A binder for this site on a GTP-binding protein from the Terrabacteria group had to cover a chemically mixed surface. A helix and the neighboring strands presented methionine, leucine, proline and aromatic rings among charged side chains and backbone polar groups, so the problem was to bury the greasy parts without stranding the polar ones.

Target sequence: SMQYTFTTAIDRQLFYQFIMRLPDSVLRLKGFVTFRDLPEVTYEFQYAMGLPEYGIIDKEVPLTIVIIGESLDTNRLRNQLDMIQFT

Starting 87-residue minibinder: MSKDERLAEILAELLRENAPEIDHERIARRVARFLLFYRGTGGKLDTVEDYRNFVMQQMEVFGIDEETGEKVVSLVIEAFRRFEAEQ

In silico complex, binder last:
Amino acid sequence: SMQYTFTTAIDRQLFYQFIMRLPDSVLRLKGFVTFRDLPEVTYEFQYAMGLPEYGIIDKEVPLTIVIIGESLDTNRLRNQLDMIQFT
Amino acid sequence: MSKDERLAEILAELLRENAPEIDHERIARRVARFLLFYRGTGGKLDTVEDYRNFVMQQMEVFGIDEETGEKVVSLVIEAFRRFEAEQ
Repeated sequence: SMQYTFTTAIDRQLFYQFIMRLPDSVLRLKGFVTFRDLPEVTYEFQYAMGLPEYGIIDKEVPLTIVIIGESLDTNRLRNQLDMIQFT
Repeated sequence: MSKDERLAEILAELLRENAPEIDHERIARRVARFLLFYRGTGGKLDTVEDYRNFVMQQMEVFGIDEETGEKVVSLVIEAFRRFEAEQ
């Protein structure tokens, strides 16, 4: 598994692209994200078996996601997340 | 039946009838869940081009060629219209 923490709100389109293209090696992803164009809402995001789910959370939490899978290419995933973080 | 299951059902029927060469049940389930996730988190789906951009990204993941993908775009728009009319 791996963990990644975003320091700020992120671009929503880059996040959608990342989730839509997750490799089969990713079995589950969960965590919290905030989008730049709607910074007042924090989403609790889950992904399992190729299908996303979401909720809205009212409390302040670290913007951390956890990725769980088999034979994860963690360097590639981290690079993709870095691109989202610094764009 | 959940909302994503109902939308998937409508889309699967349209795909079965109009694009029988693809895995209509699997594709419908994934497209429906991502569509509702995208809309529910504030993604823009106001124009035909918005739908095309959304659907074609999904079709790329499934390895579906552009010609078949364009047909799926039209069917997703129709499925979503039917779904919303039921709500």

The binder's second helix lay across the target's Tyr16, Met20 and Pro52, while its third helix met the target's Met20 and Arg21. Every structure here was modelled, and every effect on binding was judged from how the modelled interface was rated, with nothing measured. Each mutant was built on the template, meaning the best design up to that point.

The first mutant combined R30S and F54Y, and predicted binding was much weaker. The binder's Arg30 had hydrogen-bonded to the backbone of the target's Met20, and its Phe54 had rested against that same methionine. Serine was probably too short for the bond, and tyrosine may have put a hydroxyl in greasy surroundings, but the mutant had no reliable placement to check either idea against.

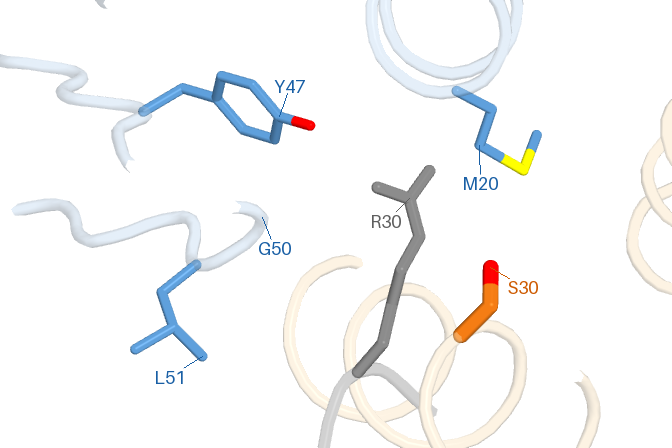
R30S is shown near the target's Met20, Tyr47, Gly50 and Leu51, with the old side chain gray, the new one orange and target residues blue. Each close-up shows one of several predicted models, with close polar atoms joined by dashes; the description keeps to bonds found in a majority of the models.

R33H with Q58L was predicted to improve binding. On the third helix, Gln58 had only grazed the target's Met20, whereas leucine settled against it, joined by the binder's Val61. His33 still touched the target's Leu51 but gave up arginine's backbone hydrogen bond to Pro52 and salt bridge to Glu53. The binder's Arg30 also lost its hydrogen bond. Better burial of the methionine plausibly outweighed these losses, and both mutations entered the template.

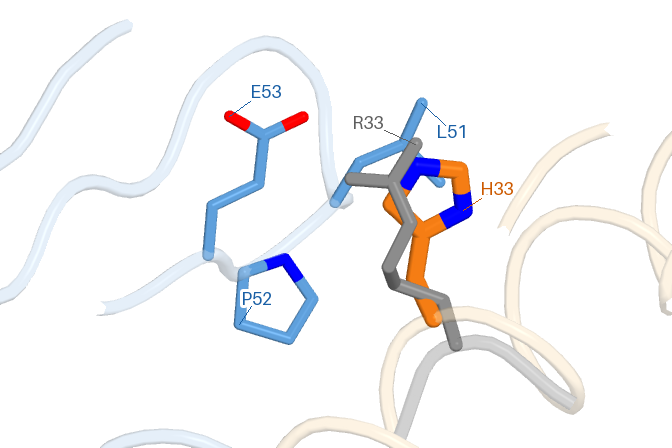
R33H is shown beside the target's Leu51, Pro52 and Glu53.

Next came F37L and G43Q, which together were expected to reduce affinity. Leu37 kept the phenylalanine's target partners, Tyr16, Phe45, Pro52 and Tyr54, and Gln43 leaned on the target's Arg12 and Tyr16, which glycine had hardly reached. However, the binder's Thr41 lost its backbone hydrogen bonds to the target's Arg12 and Tyr43. Hydrogen bonds gained elsewhere apparently did not make up for disturbing the end of the second helix.

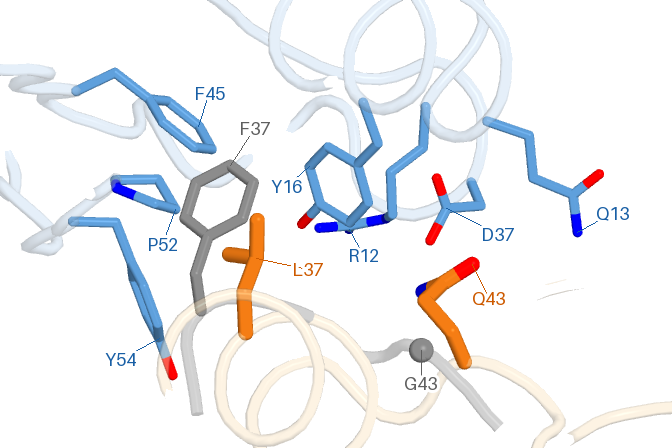
F37L and G43Q are shown among the target's Arg12, Tyr16, Phe45, Pro52 and Tyr54.

G43Y with V61Y was predicted to destabilize the complex severely, and no dependable pose emerged. The binder's Gly43 sat in a loop near the target's Arg12 and Tyr16, and its Val61 lay against the target's Met20 and Arg21. Either ring could have caused crowding, and losing glycine may also have strained the loop.

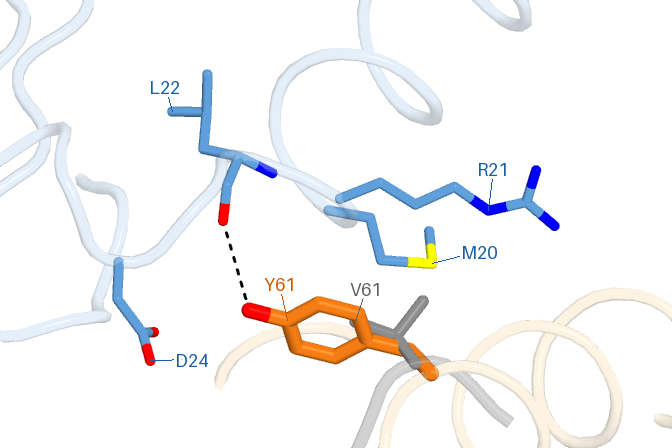
V61Y is shown near the target's Met20, Arg21, Leu22 and Asp24.

For F37Y plus T41L, predicted binding was far weaker, again without a trustworthy pose. The binder's Thr41 had hydrogen-bonded to the target's Tyr16 while nestling among Tyr43, Phe45 and Tyr54. Leucine was larger and had no hydroxyl to offer, while tyrosine at binder position 37 added one beside a largely hydrophobic patch. Either could have been responsible.

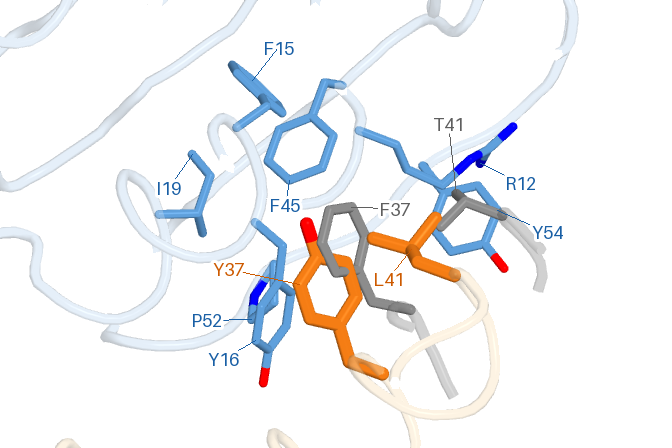
F37Y and T41L are shown with the target's Arg12, Tyr16, Phe45, Pro52 and Tyr54.

D4N and R29H left predicted binding essentially unchanged. Asn4, in the binder's first helix, removed a negative charge close to the target's Glu53, while His29 kept only a glancing version of arginine's contact with the target's Leu51. The effects may have been small or may have cancelled, and neither mutation was kept.

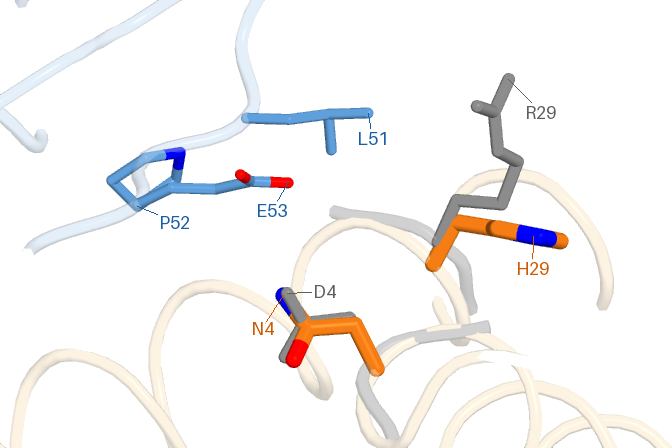
R29H and D4N are shown beside the target's Leu51, Pro52 and Glu53.

The pair R30E and E60L was expected to reduce affinity sharply, and the mutant could not be placed with confidence. Leu60 could not form the salt bridge that glutamate had made with the target's Arg21. The binder's Arg30 only skimmed the target's Gly50 and Leu51 in this template, but reversing its charge near backbone carbonyls may have added to the cost.

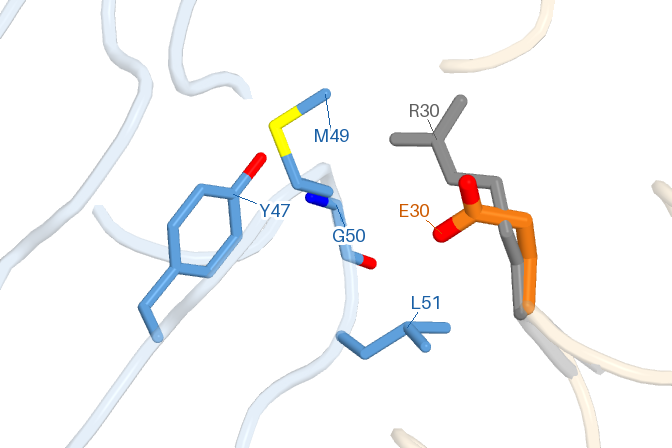
R30E, laid onto the earlier design's pose, is shown near the target's Tyr47, Met49, Gly50 and Leu51.

R29H, this time with T41V, was predicted to impair binding greatly and left the binder's position uncertain. Since R29H had been tolerated alongside D4N, suspicion fell on Val41. Valine nearly matches threonine in shape but has a methyl in place of the hydroxyl, which suggested that the hydrogen bond to the target's Tyr16 mattered beyond simply filling the space.

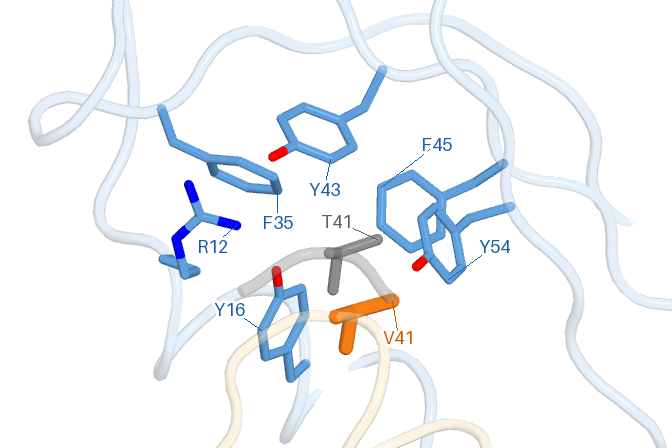
T41V is shown among the target's Arg12, Tyr16, Phe35, Tyr43, Phe45 and Tyr54.

With F37S and V61Y, predicted binding was stronger. Ser37 surrendered the phenylalanine's contacts with the target's Phe45 and Tyr54 but hydrogen-bonded to Tyr16 through both side chain and backbone. Tyr61 traded valine's nonpolar contacts for a hydrogen bond to the target's Asp24. The binder's Arg30 now bonded to the target's Tyr47 and the backbones of Met20 and Gly50, perhaps because the smaller serine let the helix reseat. Both mutations were carried forward. That V61Y was tolerated here also pointed to G43Y as the likelier trouble in their earlier pairing.

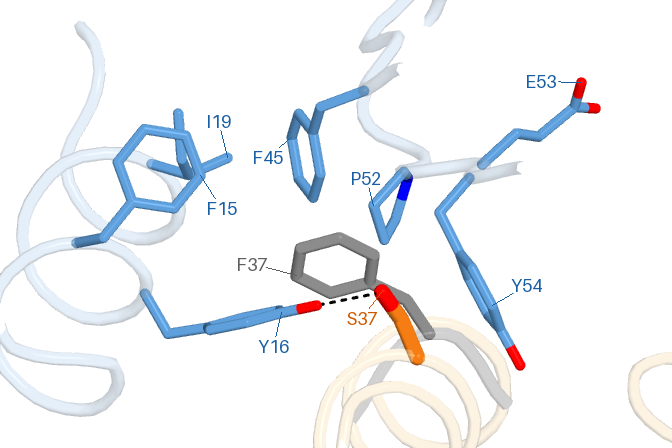
F37S is shown with the target's Tyr16, Ile19, Phe45, Pro52 and Tyr54.

A mutant carrying T41Y and G42Q was predicted to be strongly destabilizing for the complex and gave no convincing pose. The binder's Thr41 was closely surrounded by the target's Phe35, Tyr43 and Tyr54, so a tyrosine probably had too little room. Gly42 had made only marginal contact with the target's Arg12 and Asp37, though its flexibility may have helped the binder's loop turn.

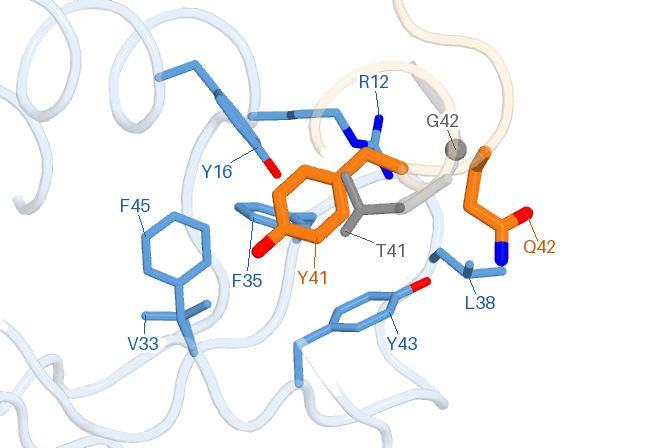
T41Y and G42Q, laid onto the earlier design's pose, are shown near the target's Arg12, Tyr16, Phe35, Tyr43 and Phe45.

F34Y with E60P made predicted binding much weaker. The binder's Phe34 had fitted among the target's Tyr16, Ile19, Met20, Tyr47 and Pro52. Tyrosine hydrogen-bonded to the backbone of the target's Gly50 but left Tyr16 and Tyr47, and the binder's Arg30 lost its bonds to Met20 and Tyr47. Pro60 abandoned the salt bridge to the target's Arg21 and may have distorted the third helix.

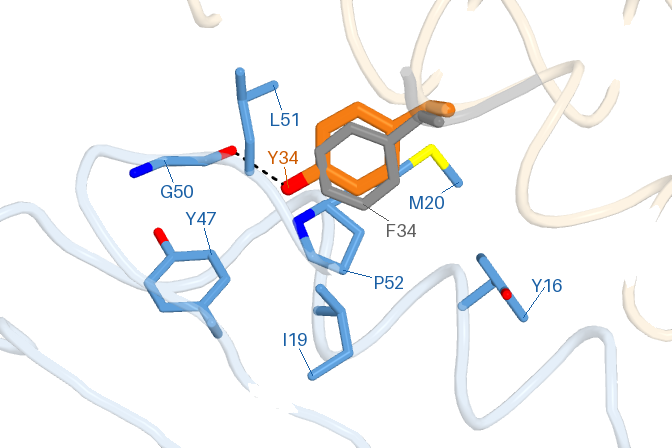
F34Y is shown among the target's Tyr16, Ile19, Met20, Tyr47, Gly50, Leu51 and Pro52.

Pairing F34Y with E60Y was predicted to impair binding too, though less severely. Tyr60 found no lasting partner in place of the target's Arg21. Tyr34 again missed the target's Tyr16 and Tyr47, and the binder's Arg30 lost its hydrogen bonds, hinting that the added hydroxyl interfered with them. The milder outcome was consistent with tyrosine suiting a helix better than proline, but the costs at positions 34 and 60 could not be separated.

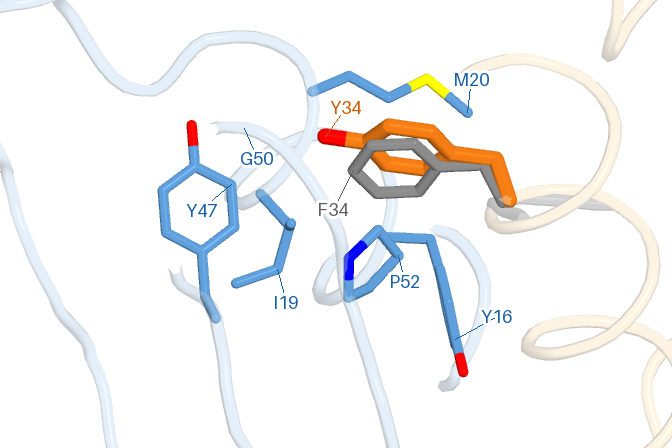
F34Y is shown with the target's Tyr16, Ile19, Met20, Tyr47, Gly50 and Pro52.

H33R and Q57L were expected to enhance affinity. Restoring arginine at binder position 33 recovered the hydrogen bond to the backbone of the target's Pro52. Leu57 exchanged glutamine's hydrogen bond to the target's Arg21 for nonpolar contact with it, while staying against Gln17 and Met20, which plausibly extended the hydrophobic cover over that helix. The binder's Thr41 gained a further bond to the target's Arg12, although Tyr61 lost its bond to Asp24. This mutant became the template.

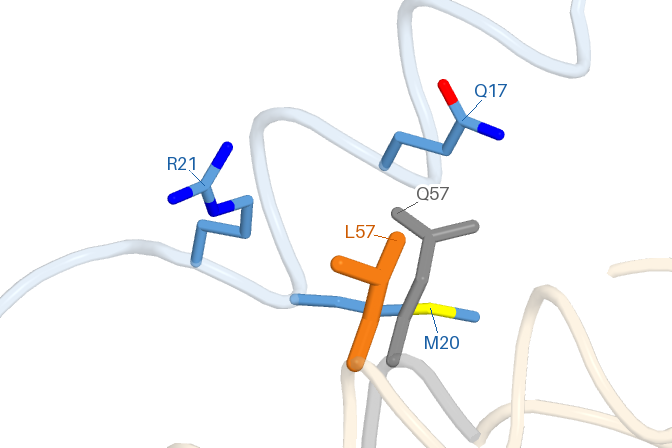
Q57L is shown against the target's Gln17, Met20 and Arg21.

Predicted binding was weaker for R33A with Y61I. Ala33 still touched the target's Leu51 and Pro52 but could not make the backbone hydrogen bond. Ile61 lay against the target's Met20 and Arg21, where tyrosine had been only loosely engaged with the target, yet the binder's Arg30 lost its bonds to Met20 and Tyr47. The added nonpolar contact seemingly failed to repay the polar losses.

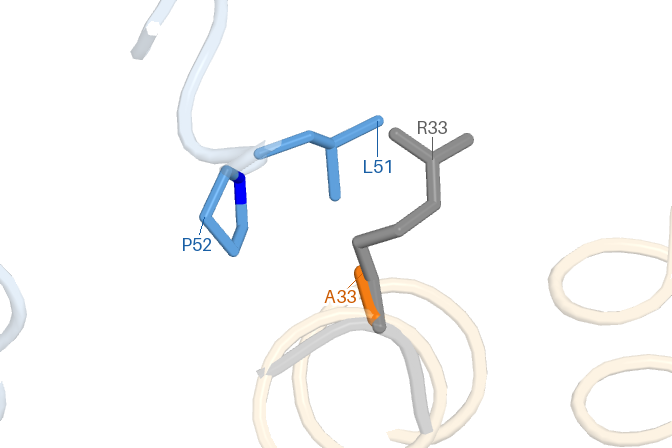
R33A is shown beside the target's Leu51 and Pro52.

R33H together with S37P was predicted to impair binding drastically, with no credible pose. His33 had been present in earlier templates, making proline the likelier cause. It lacked serine's hydroxyl for bonding to the target's Tyr16, and its ring could have bent the binder's second helix within the interface.

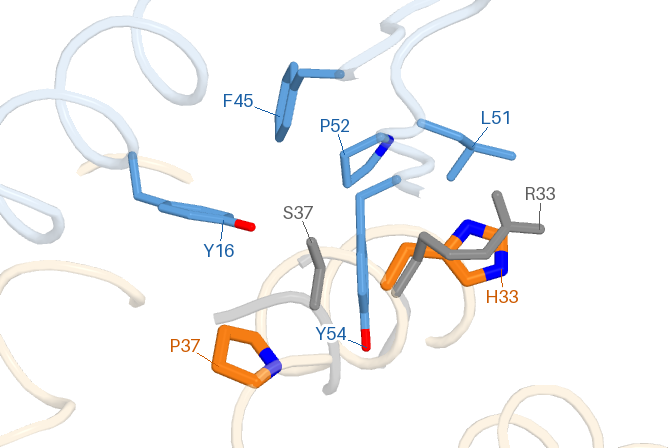
S37P and R33H, laid onto the earlier design's pose, are shown near the target's Tyr16, Phe45, Leu51, Pro52 and Tyr54.

L57Y with L58F was expected to reduce affinity substantially. Tyr57 kept the target's Gln17 and Arg21 but lost Met20, Phe58 stayed on Met20, and the binder's Arg30 lost its bond to the target's Tyr47. These modest changes did not fully explain so large a drop, though rigid rings may have fitted the methionine less well than leucines.

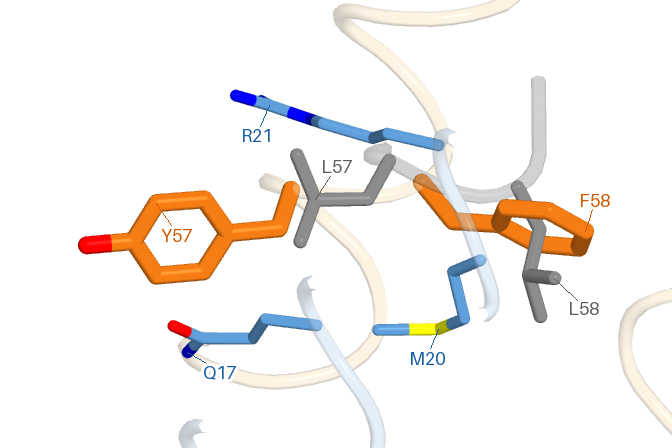
L57Y and L58F are shown with the target's Gln17, Met20 and Arg21.

For R30Y with L58F, predicted binding was far weaker. Tyr30 merely rested on the target's Gly50, replacing arginine's hydrogen bonds to Met20, Tyr47 and Gly50. The binder's Arg29 also let go of the target's Leu51, and Arg33 of Pro52, suggesting that this stretch of helix had loosened. Phe58 still touched the target's Met20, but it appeared in both this mutant and the previous one and may have shared the blame.

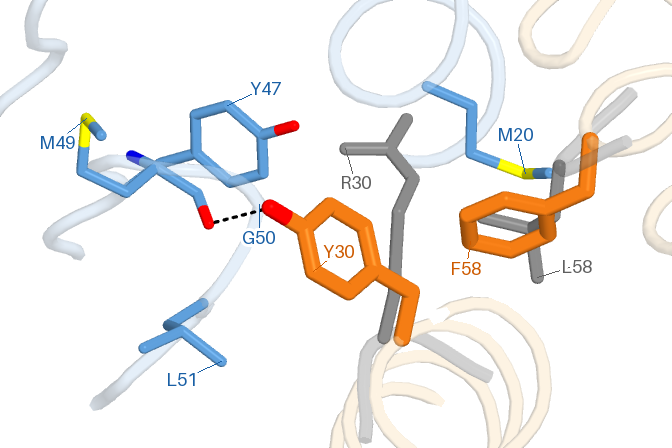
R30Y and L58F are shown near the target's Met20, Tyr47, Met49, Gly50 and Leu51.

The best design overall was therefore the template produced by H33R and Q57L. It differed from the start by F37S, Q57L, Q58L and V61Y, its interface was modelled with confidence, and its predicted binding was far stronger.

Final sequence: MSKDERLAEILAELLRENAPEIDHERIARRVARFLLSYRGTGGKLDTVEDYRNFVMLLMEYFGIDEETGEKVVSLVIEAFRRFEAEQ

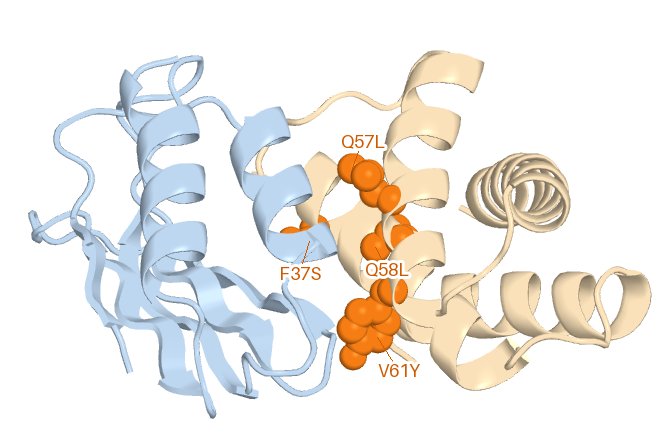
The final complex is shown with the target pale blue, the binder pale orange and the side chains that differ from the start as orange spheres.

Taken together, the predictions favored a hydrophobic cover over the target's Met20, made of the binder's Phe34, Phe54, Leu57 and Leu58, with polar anchors around it. They favored small hydroxyl-bearing side chains, Ser37 and Thr41, facing the target's Tyr16. They also favored arginines at binder positions 30 and 33, long enough to reach the target's backbone, and glutamate at 60 opposite the target's Arg21. Binder positions 4 and 29 seemed more forgiving, and the contribution of Tyr61 remained unclear.

The predictions argued against replacing the binder's Arg30, Thr41 or Glu60, adding hydroxyls to Phe34 or Phe54, enlarging the leucines into rings, putting proline in the interface helices, and substituting the loop glycines at 42 and 43. Because every mutant carried a pair of mutations, these preferences were inferences, best supported where several mutants agreed, as at binder positions 30, 41 and 60.